# Minibinder variants against a DUF1488 domain-containing protein

The target is a DUF1488 domain-containing protein.

Target sequence: MDVIDLMPDVAADRHEISFRLTGHRCEVACAITREALEAQFWLPPDAGQVRMLKAFADGRRRIMAVAERKVHLRPGEPVRLTADDFQIRR

Starting binder sequence: ATRRERVQLVHDQFYINAILIVMTLEQLEENRSRHHRRRRRRLLRDTARKFLRKRRELKELLYENPDASEEIRRNYRENSRDFDERMRRYRQ

Structure prediction before any mutation:
């Protein structure tokens, strides 16, 4: 998996952004929660669609890296990224 | 809806398309797959068409509303210039 799909979409209720990861032979449906964007990507509380897309675009490399990691853990399944997925824990 | 609200709405739509265009162009430069490149070229064409429509609409609204915020005017100029430069390079 090496590309975020070029159609990120803010859900109507603005609780997540959906996107796709594409690889050599597959596409994986992905989403990142608003809470993850607020916690890890500087999204202000109550920010609208424009600020959500800006936060997503600014963080796209980190978002893609974490999404790819989760795809490898459960191949073929849709991936949903939450704030916990961006915390470093051991 | 007031004229100020209309200006803000059209500006937001313009800016969303600008964000998507930059992401699309960067991914086209990074991606070597013919399948991914073809899909992204189509998306770029469609998004650029929307961007240009909203750019024209916003230009007219800014002309009709001399008291629109300087931030909106700056965003219009900067993203219009960036789009023109990026599309010129892409066509090379």
């Amino acid at each position: 998996m090496d590309v975020i799909d070029l159609m990120p979409d803010v859900a109507a209720d603005r609780h997540e952004i959906s996107f796709r990861l594409t690889g050599h032979r597959c596409e994986v449906a992905c989403a990142i929660t608003r809470e993850a964007l607020e916690a890890q990507f500087w999204l202000p509380p109550d920010a609208g669609q424009v600020r959500m897309l800006k936060a997503f675009a600014d963080g796209r490399r980190r978002i893609m890296a974490v999404a790819e990691r989760k795809v490898h853990l459960r191949p073929g399944e849709p991936v949903r990224l939450t704030a916990d997925d961006f915390q470093i824990r051991r | 809806a007031t004229r100020r609200e209309r200006v803000q709405l059209v500006h937001d739509q313009f800016y969303i398309n600008a964000i998507l265009i930059v992401m699309t162009l960067e991914q086209l430069e990074e991606n070597r797959s013919r399948h991914h490149r073809r899909r992204r070229r189509r998306l770029l064409r469609d998004t650029a068409r929307k961007f240009l429509r909203k750019r024209r609409e916003l230009k007219e609204l800014l002309y009709e509303n001399p008291d629109a915020s300087e931030e909106i005017r700056r965003n219009y100029r900067e993203n219009s210039r960036d789009f023109d430069e990026r599309m010129r390079r892409y066509r090379q």

All structures and changes in binding described here come from computation, not from experiment.

## Glu26Asp

Glu26Asp, in the binder's first helix, is predicted to weaken binding greatly. Glu26 forms a salt bridge with target Arg60, whereas the variant cannot be placed on the target with confidence. Aspartate keeps the charge but is one methylene shorter, which suggests that reach matters here. The starting design remains the parent sequence, the best design so far and the basis for the next mutation.

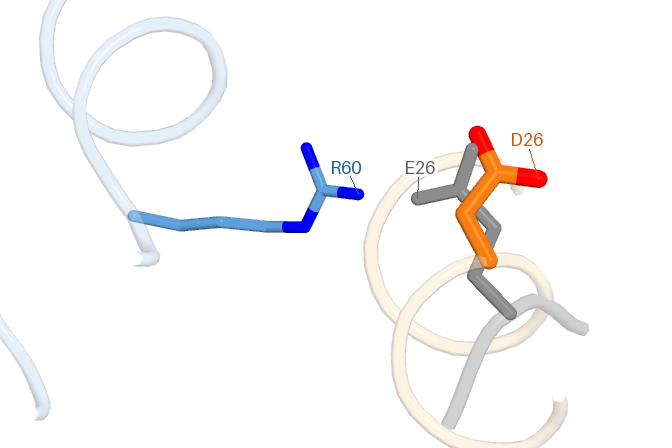
Glu26Asp beside target Arg60, with the old side chain in gray, the new one in orange and the target in blue. Dashes in these pictures mark polar contacts in a single prediction; the text follows the consensus of the predictions, so the two can differ.

## Glu30Asn

Glu30Asn, one turn further along the same helix, leaves predicted binding about the same. Glu30 forms salt bridges with target Arg60 and Arg61, while the neutral asparagine makes no lasting contact. These bridges may bring little net gain, since charged groups give up favorable interactions with water in order to pair. The mutation is not carried forward.

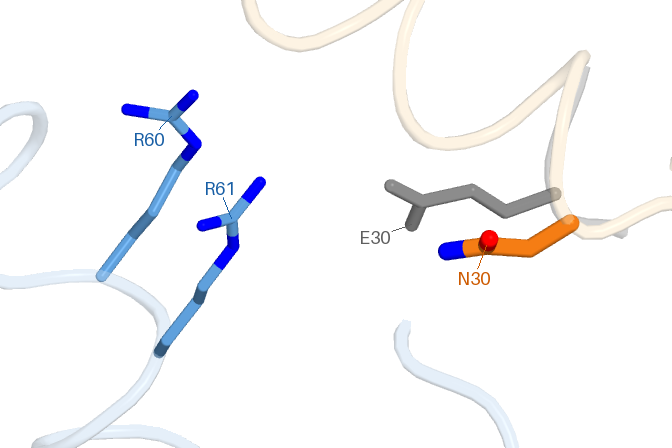
Glu30Asn with target Arg60 and Arg61.

## Asp12Met

Asp12Met, early in the first helix, comes out far behind in the prediction. Asp12 rests against target Val50, and with methionine in its place no reliable bound arrangement emerges. A nonpolar side chain would ordinarily suit a valine neighbor, so that contact does not explain the loss. The parent sequence keeps Asp12.

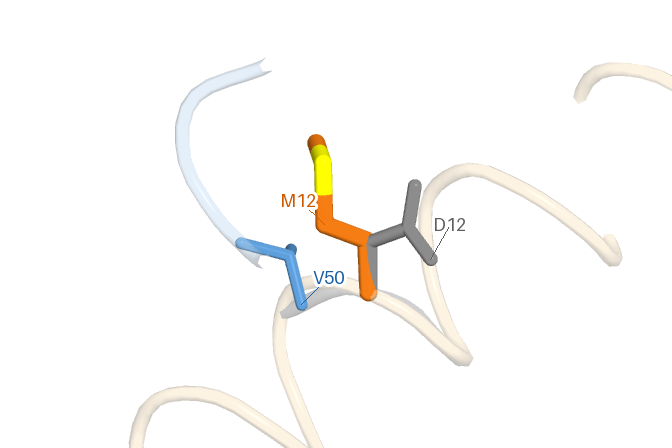
Asp12Met near target Val50, with the variant laid onto the pose of the parent sequence.

## Glu30Ser

The Glu30Ser variant comes out roughly level with the parent sequence in the prediction. Serine gives up the salt bridges to target Arg60 and Arg61 and finds no regular partner. Elsewhere, binder Leu20 gains contact with target Met7 and binder Arg32 with target Asp2, while binder Arg40 loses its hydrogen bond to the backbone of target Ile4. Small, neutral polar residues appear to be tolerated at position 30, but Glu30 stays.

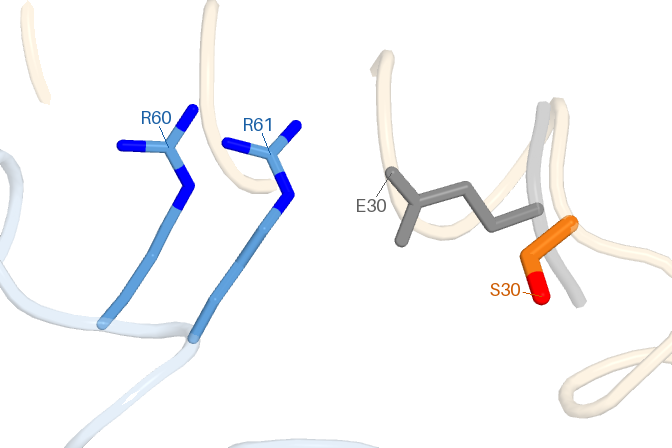
Glu30Ser with target Arg60 and Arg61.

## His36Leu

His36Leu, in the binder's second helix, is predicted to strengthen binding. His36 lies against Thr22 in a target loop, but the leucine holds no consistent contact in this variant, and binder Arg40 also loses its packing against target Leu6. The contacts therefore do not account for the gain. One possibility is that leucine, which favors helices more than histidine does, steadies this part of the binder. The variant becomes the parent sequence.

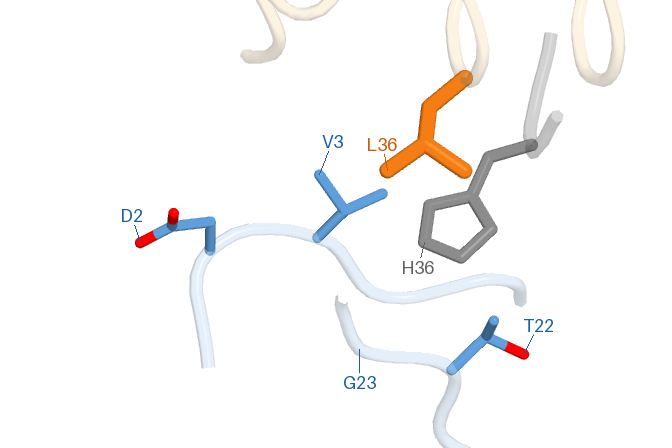
His36Leu with target Asp2, Val3, Thr22 and Gly23.

## Arg39Ile

Arg39Ile, a turn further along the second helix, comes out behind the new parent sequence in the prediction. Arg39 forms a salt bridge with target Asp5, whereas isoleucine only grazes target Leu6. A shorter, uncharged side chain probably cannot serve this acidic part of the target, and it offers little packing in exchange. Arg39 is retained.

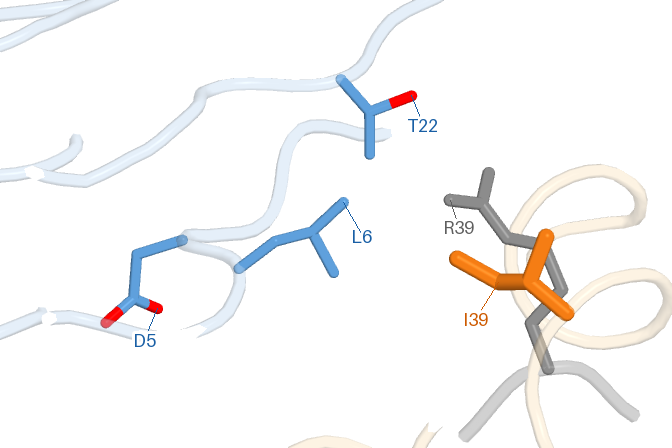
Arg39Ile with target Asp5, Leu6 and Thr22.

## Met23Ile

In the first helix, Met23Ile is predicted to weaken binding. Met23 nestles among target Pro8, Phe56, Ala57 and Arg60, and isoleucine keeps all of these contacts except the one with Phe56. The likely reason is shape: the long, flexible methionine can extend to the aromatic ring, while isoleucine carries its bulk close to the backbone. The parent sequence is unchanged.

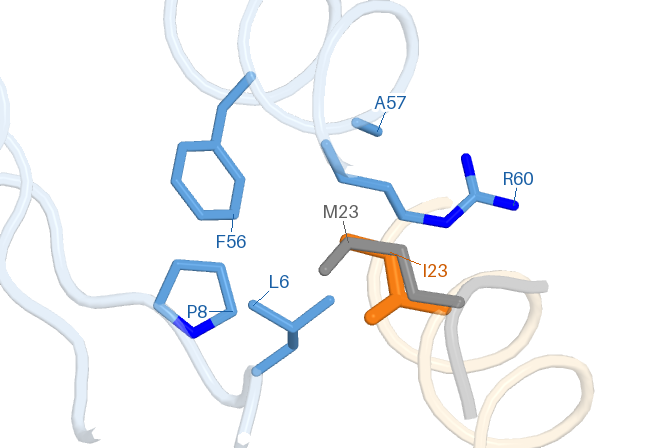
Met23Ile among target Leu6, Pro8, Phe56, Ala57 and Arg60.

## Ile19Asp

Ile19Asp, on the same face of the first helix, falls far behind in the prediction. Ile19 packs against Leu53 and Lys54 on a target helix, and the variant has no dependable position on the target. Aspartate presumably removes a nonpolar contact and puts a charge where it is costly to shield from water. Any attraction to target Lys54 appears insufficient to compensate, and Ile19 stays.

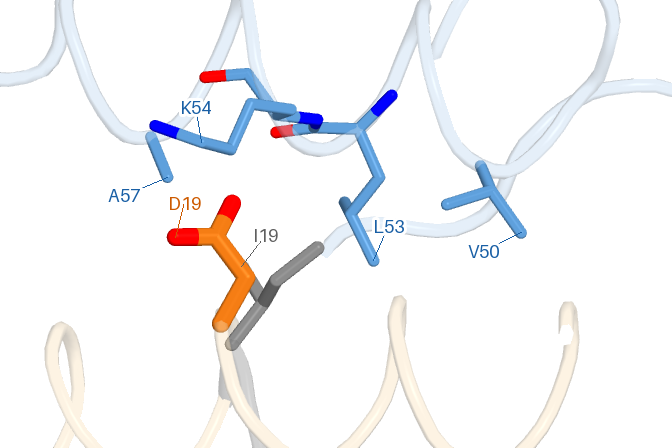
Ile19Asp laid onto the pose of the parent sequence, with target Val50, Leu53, Lys54 and Ala57.

## Leu43Gln

Leu43Gln, in the second helix, comes out ahead in the prediction. Leu43 packs against target Met7, while glutamine makes only light contact with target Asp5, Leu6 and Met7. New packing appears elsewhere, between binder Leu20 and target Leu53 and between binder Arg40 and target Asp5. The benefit may come from a small adjustment in how the binder sits, as the glutamine's own contacts do not explain it. Gln43 joins Leu36 in the parent sequence.

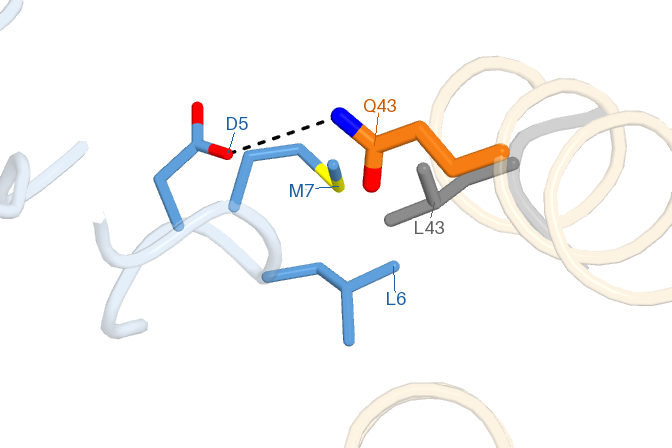
Leu43Gln alongside target Asp5, Leu6 and Met7.

## Asn31Val

Asn31Val, in the loop between the binder's first two helices, has little effect on predicted binding. Both asparagine and valine rest against target Val3. Making this contact more hydrophobic brings no evident benefit, perhaps because it lies near the end of the target chain, where little surface may be buried. Asn31 is kept.

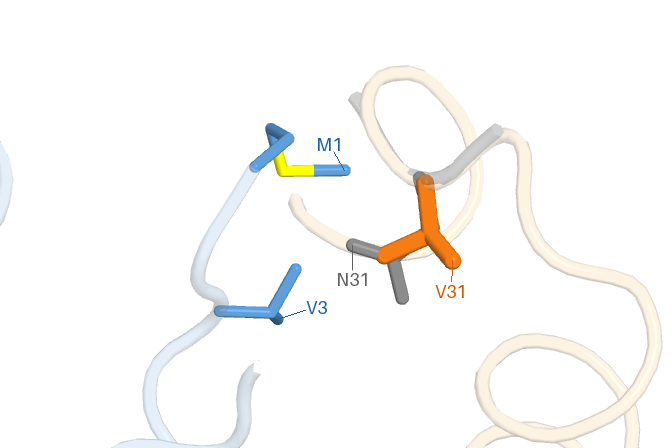
Asn31Val with target Met1 and Val3.

## Ile16Phe

The first-helix mutation Ile16Phe is predicted to weaken binding. Ile16 fits against target Gln49, Val50 and Leu53, and phenylalanine keeps only Gln49 and Leu53. Further along the helix, binder Gln27 loses its hydrogen bond to the backbone of target Ile4. The larger, rigid ring may fit the site poorly enough to shift the helix. The parent sequence retains Ile16.

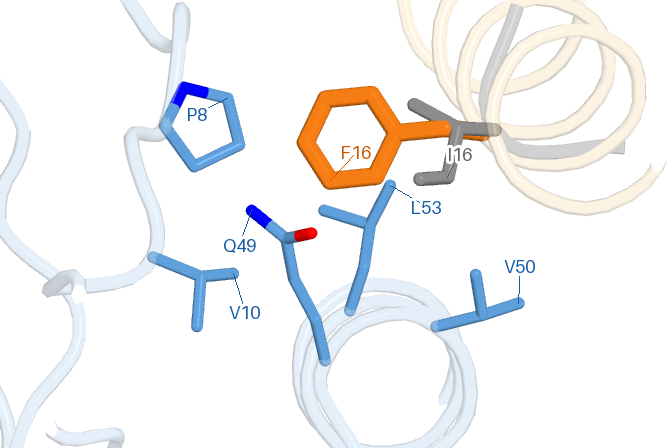
Ile16Phe with target Pro8, Val10, Gln49, Val50 and Leu53.

## Gln43Met

Gln43Met, in the second helix, comes out about even in the prediction. Methionine replaces the glutamine's glancing contacts with packing against target Met7, while binder Arg40 stops packing against target Asp5. Leucine at this position also contacts Met7 yet ranks below glutamine, so that contact does not decide the order. The site may prefer a flexible side chain, whether polar or not, to the compact fork of leucine. Gln43 remains.

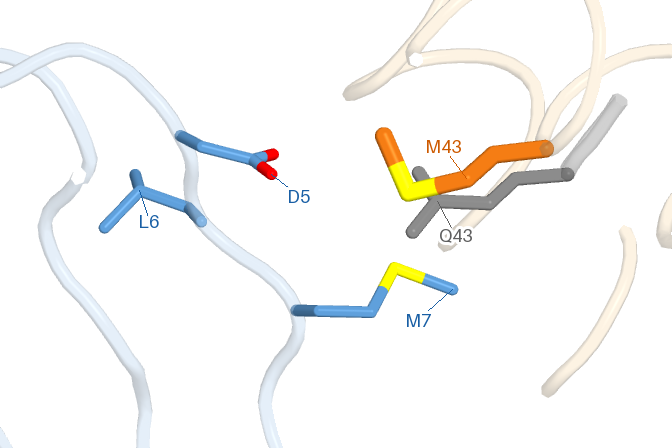
Gln43Met alongside target Asp5, Leu6 and Met7.

## Glu26Asp with Leu36 and Gln43

Made in the current parent sequence, Glu26Asp is predicted to weaken binding, though by less than in the starting design. Here the aspartate keeps the salt bridge to target Arg60 and also packs against it, so no lost contact explains the result. The shorter side chain may make the pair only with poorer geometry, and aspartate is also less favorable in a helix. Glu26 is retained.

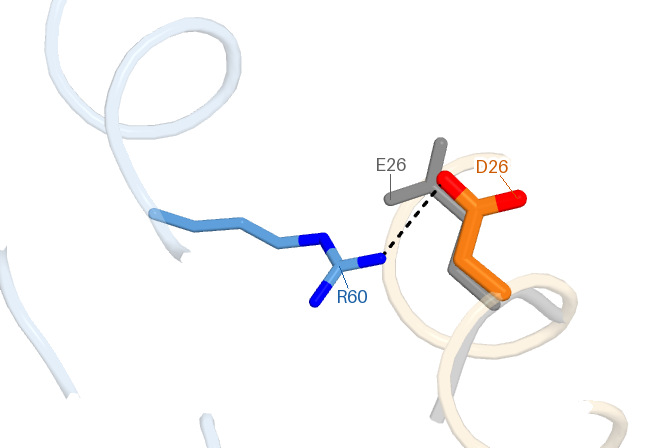
Glu26Asp beside target Arg60.

## Asp12Leu

Asp12Leu is predicted to weaken binding sharply. Asp12 touches target Val50 in the parent sequence, and the leucine variant, like the methionine one, yields no trustworthy model of the complex. Two nonpolar replacements with the same outcome suggest that the small size or the charge of aspartate matters, although no partner for that charge is evident. The mutation is set aside.

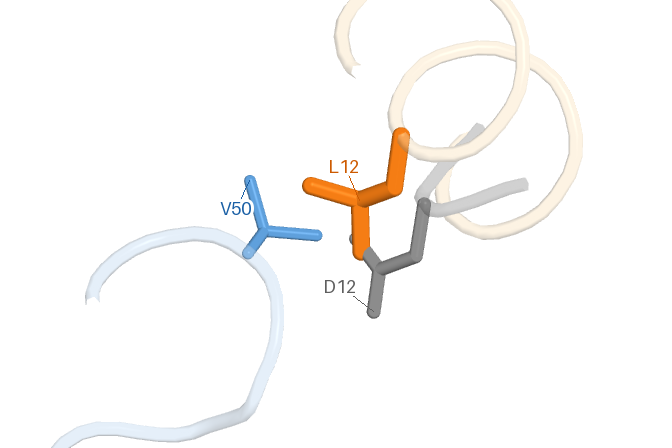
Asp12Leu near target Val50.

## Glu30Asp

Glu30Asp comes out behind in the prediction. Although it keeps the negative charge, aspartate loses the salt bridges to target Arg60 and Arg61 and forms no stable contact of its own. Binder Leu36 gains contact with target Thr22, while binder Leu20 loses target Leu53. Asparagine and serine lose the same bridges without penalty in the starting design, so the cost may lie in the disturbed packing or in the changed parent sequence. Glu30 stays.

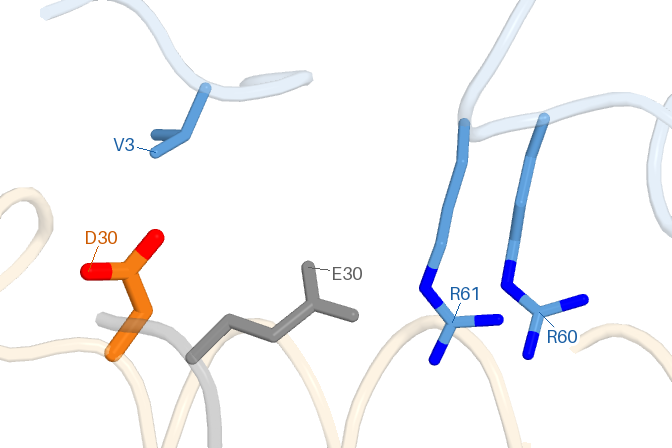
Glu30Asp with target Val3, Arg60 and Arg61.

## Arg39Tyr

In the second helix, Arg39Tyr is predicted to weaken binding by a wide margin. In this parent sequence Arg39 forms salt bridges with both Asp5 and Glu27 of the target. Tyrosine engages no target residue consistently, and the contact between binder Leu20 and target Leu53 disappears. Together with the isoleucine variant, this points to a need for positive charge that bulk alone cannot meet. Arg39 is kept.

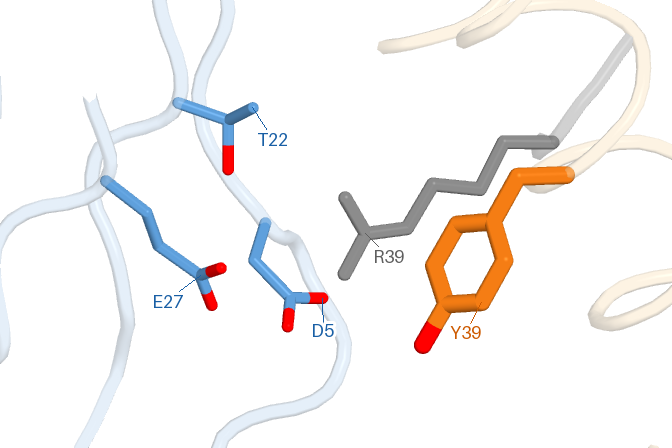
Arg39Tyr with target Asp5, Thr22 and Glu27.

## Glu30Lys

The charge reversal Glu30Lys comes out far behind in the prediction. The salt bridges to target Arg60 and Arg61 give way to a contact with target Val3. Binder Leu20 loses target Leu53, and binder Arg40 loses its hydrogen bond to the backbone of target Ile4. Repulsion from the two target arginines would explain why lysine fares worse than the neutral or acidic replacements. The parent sequence is unchanged.

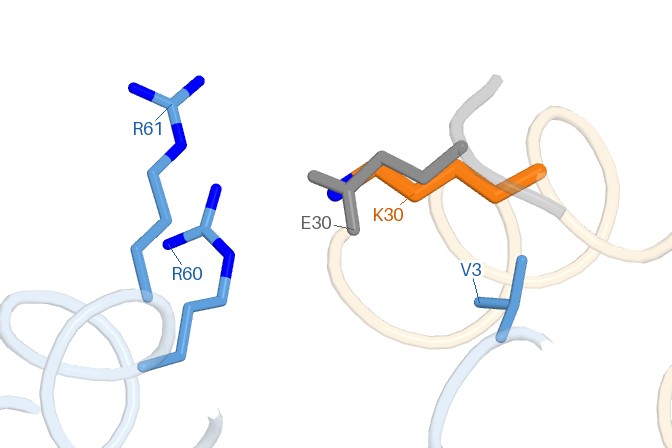
Glu30Lys with target Val3, Arg60 and Arg61.

## Arg40Leu

Arg40Leu, in the second helix, is predicted to strengthen binding greatly. Arg40 lies against target Val3 and Asp5 and donates a hydrogen bond to the backbone of target Ile4, whereas leucine simply packs against Ile4.

The surrounding contacts also rearrange. Binder Gln27 moves its hydrogen bond from the backbone of target Ile4 to that of Asp5 and packs against Asp5 as well. Binder Met23 exchanges target Pro8 for Leu53, and binder Arg39 loses its salt bridge to target Asp5. A compact nonpolar partner for Ile4 may let the target's N-terminal segment settle more favorably against the binder, although these shifts cannot be weighed separately. The mutation is carried forward.

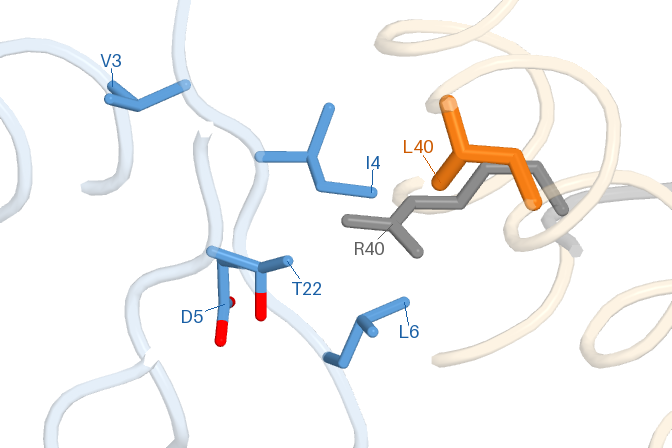
Arg40Leu with target Val3, Ile4, Asp5, Leu6 and Thr22.

## His36Leu, Arg40Leu and Leu43Gln together

The best design of the series carries His36Leu, Arg40Leu and Leu43Gln, all in the second helix. It comes out far ahead of the starting design in the prediction, and its interface is modelled with confidence.

Final binder sequence: ATRRERVQLVHDQFYINAILIVMTLEQLEENRSRHLRRRLRRQLRDTARKFLRKRRELKELLYENPDASEEIRRNYRENSRDFDERMRRYRQ

In this complex, binder Leu36 packs against target Ile4, Thr22 and Gly23. Binder Gln27, Asn31 and Leu40 also gather around target Ile4. Binder Gln43 rests on target Leu6 and forms a hydrogen bond to the backbone of target Met7, while binder Arg39 touches the same leucine and pairs with target Glu27.

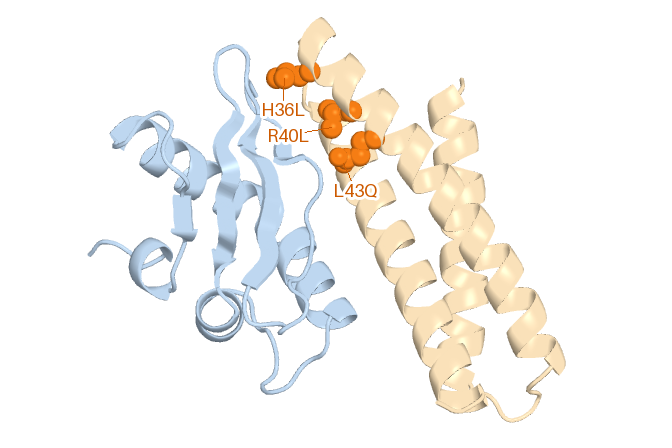
The whole final complex, with the target in pale blue, the binder in pale orange and the side chains that differ from the start as orange spheres.

## What the target wants from a binder

Along the binder's first helix, the predictions favor a closely fitted hydrophobic face. Tyr15, Ile16, Ile19, Leu20 and Met23 cover the target surface around Val50, Leu53, Phe56 and Ala57. Shape appears to count along with hydrophobicity, since isoleucine is preferred to phenylalanine at position 16 and methionine to isoleucine at position 23. Aspartate at position 19 is strongly disfavored, as is replacing Asp12 with a larger nonpolar residue.

Around that face, the predictions favor long side chains of complementary charge: binder Glu26 opposite target Arg60, and binder Arg39 near target Glu27 and Asp5. Shortening the first or removing the charge of the second weakens predicted binding. Position 30, facing target Arg60 and Arg61, suits glutamate and accepts asparagine or serine in the starting design, but aspartate and especially lysine are best avoided.

Against the target's N-terminal segment, the predictions favor leucine at binder positions 36 and 40, both of which end up against target Ile4, and a flexible glutamine or methionine at position 43. The neighboring positions 39 and 40 thus call for opposite chemistry, with a positive charge at the first and a compact nonpolar side chain at the second.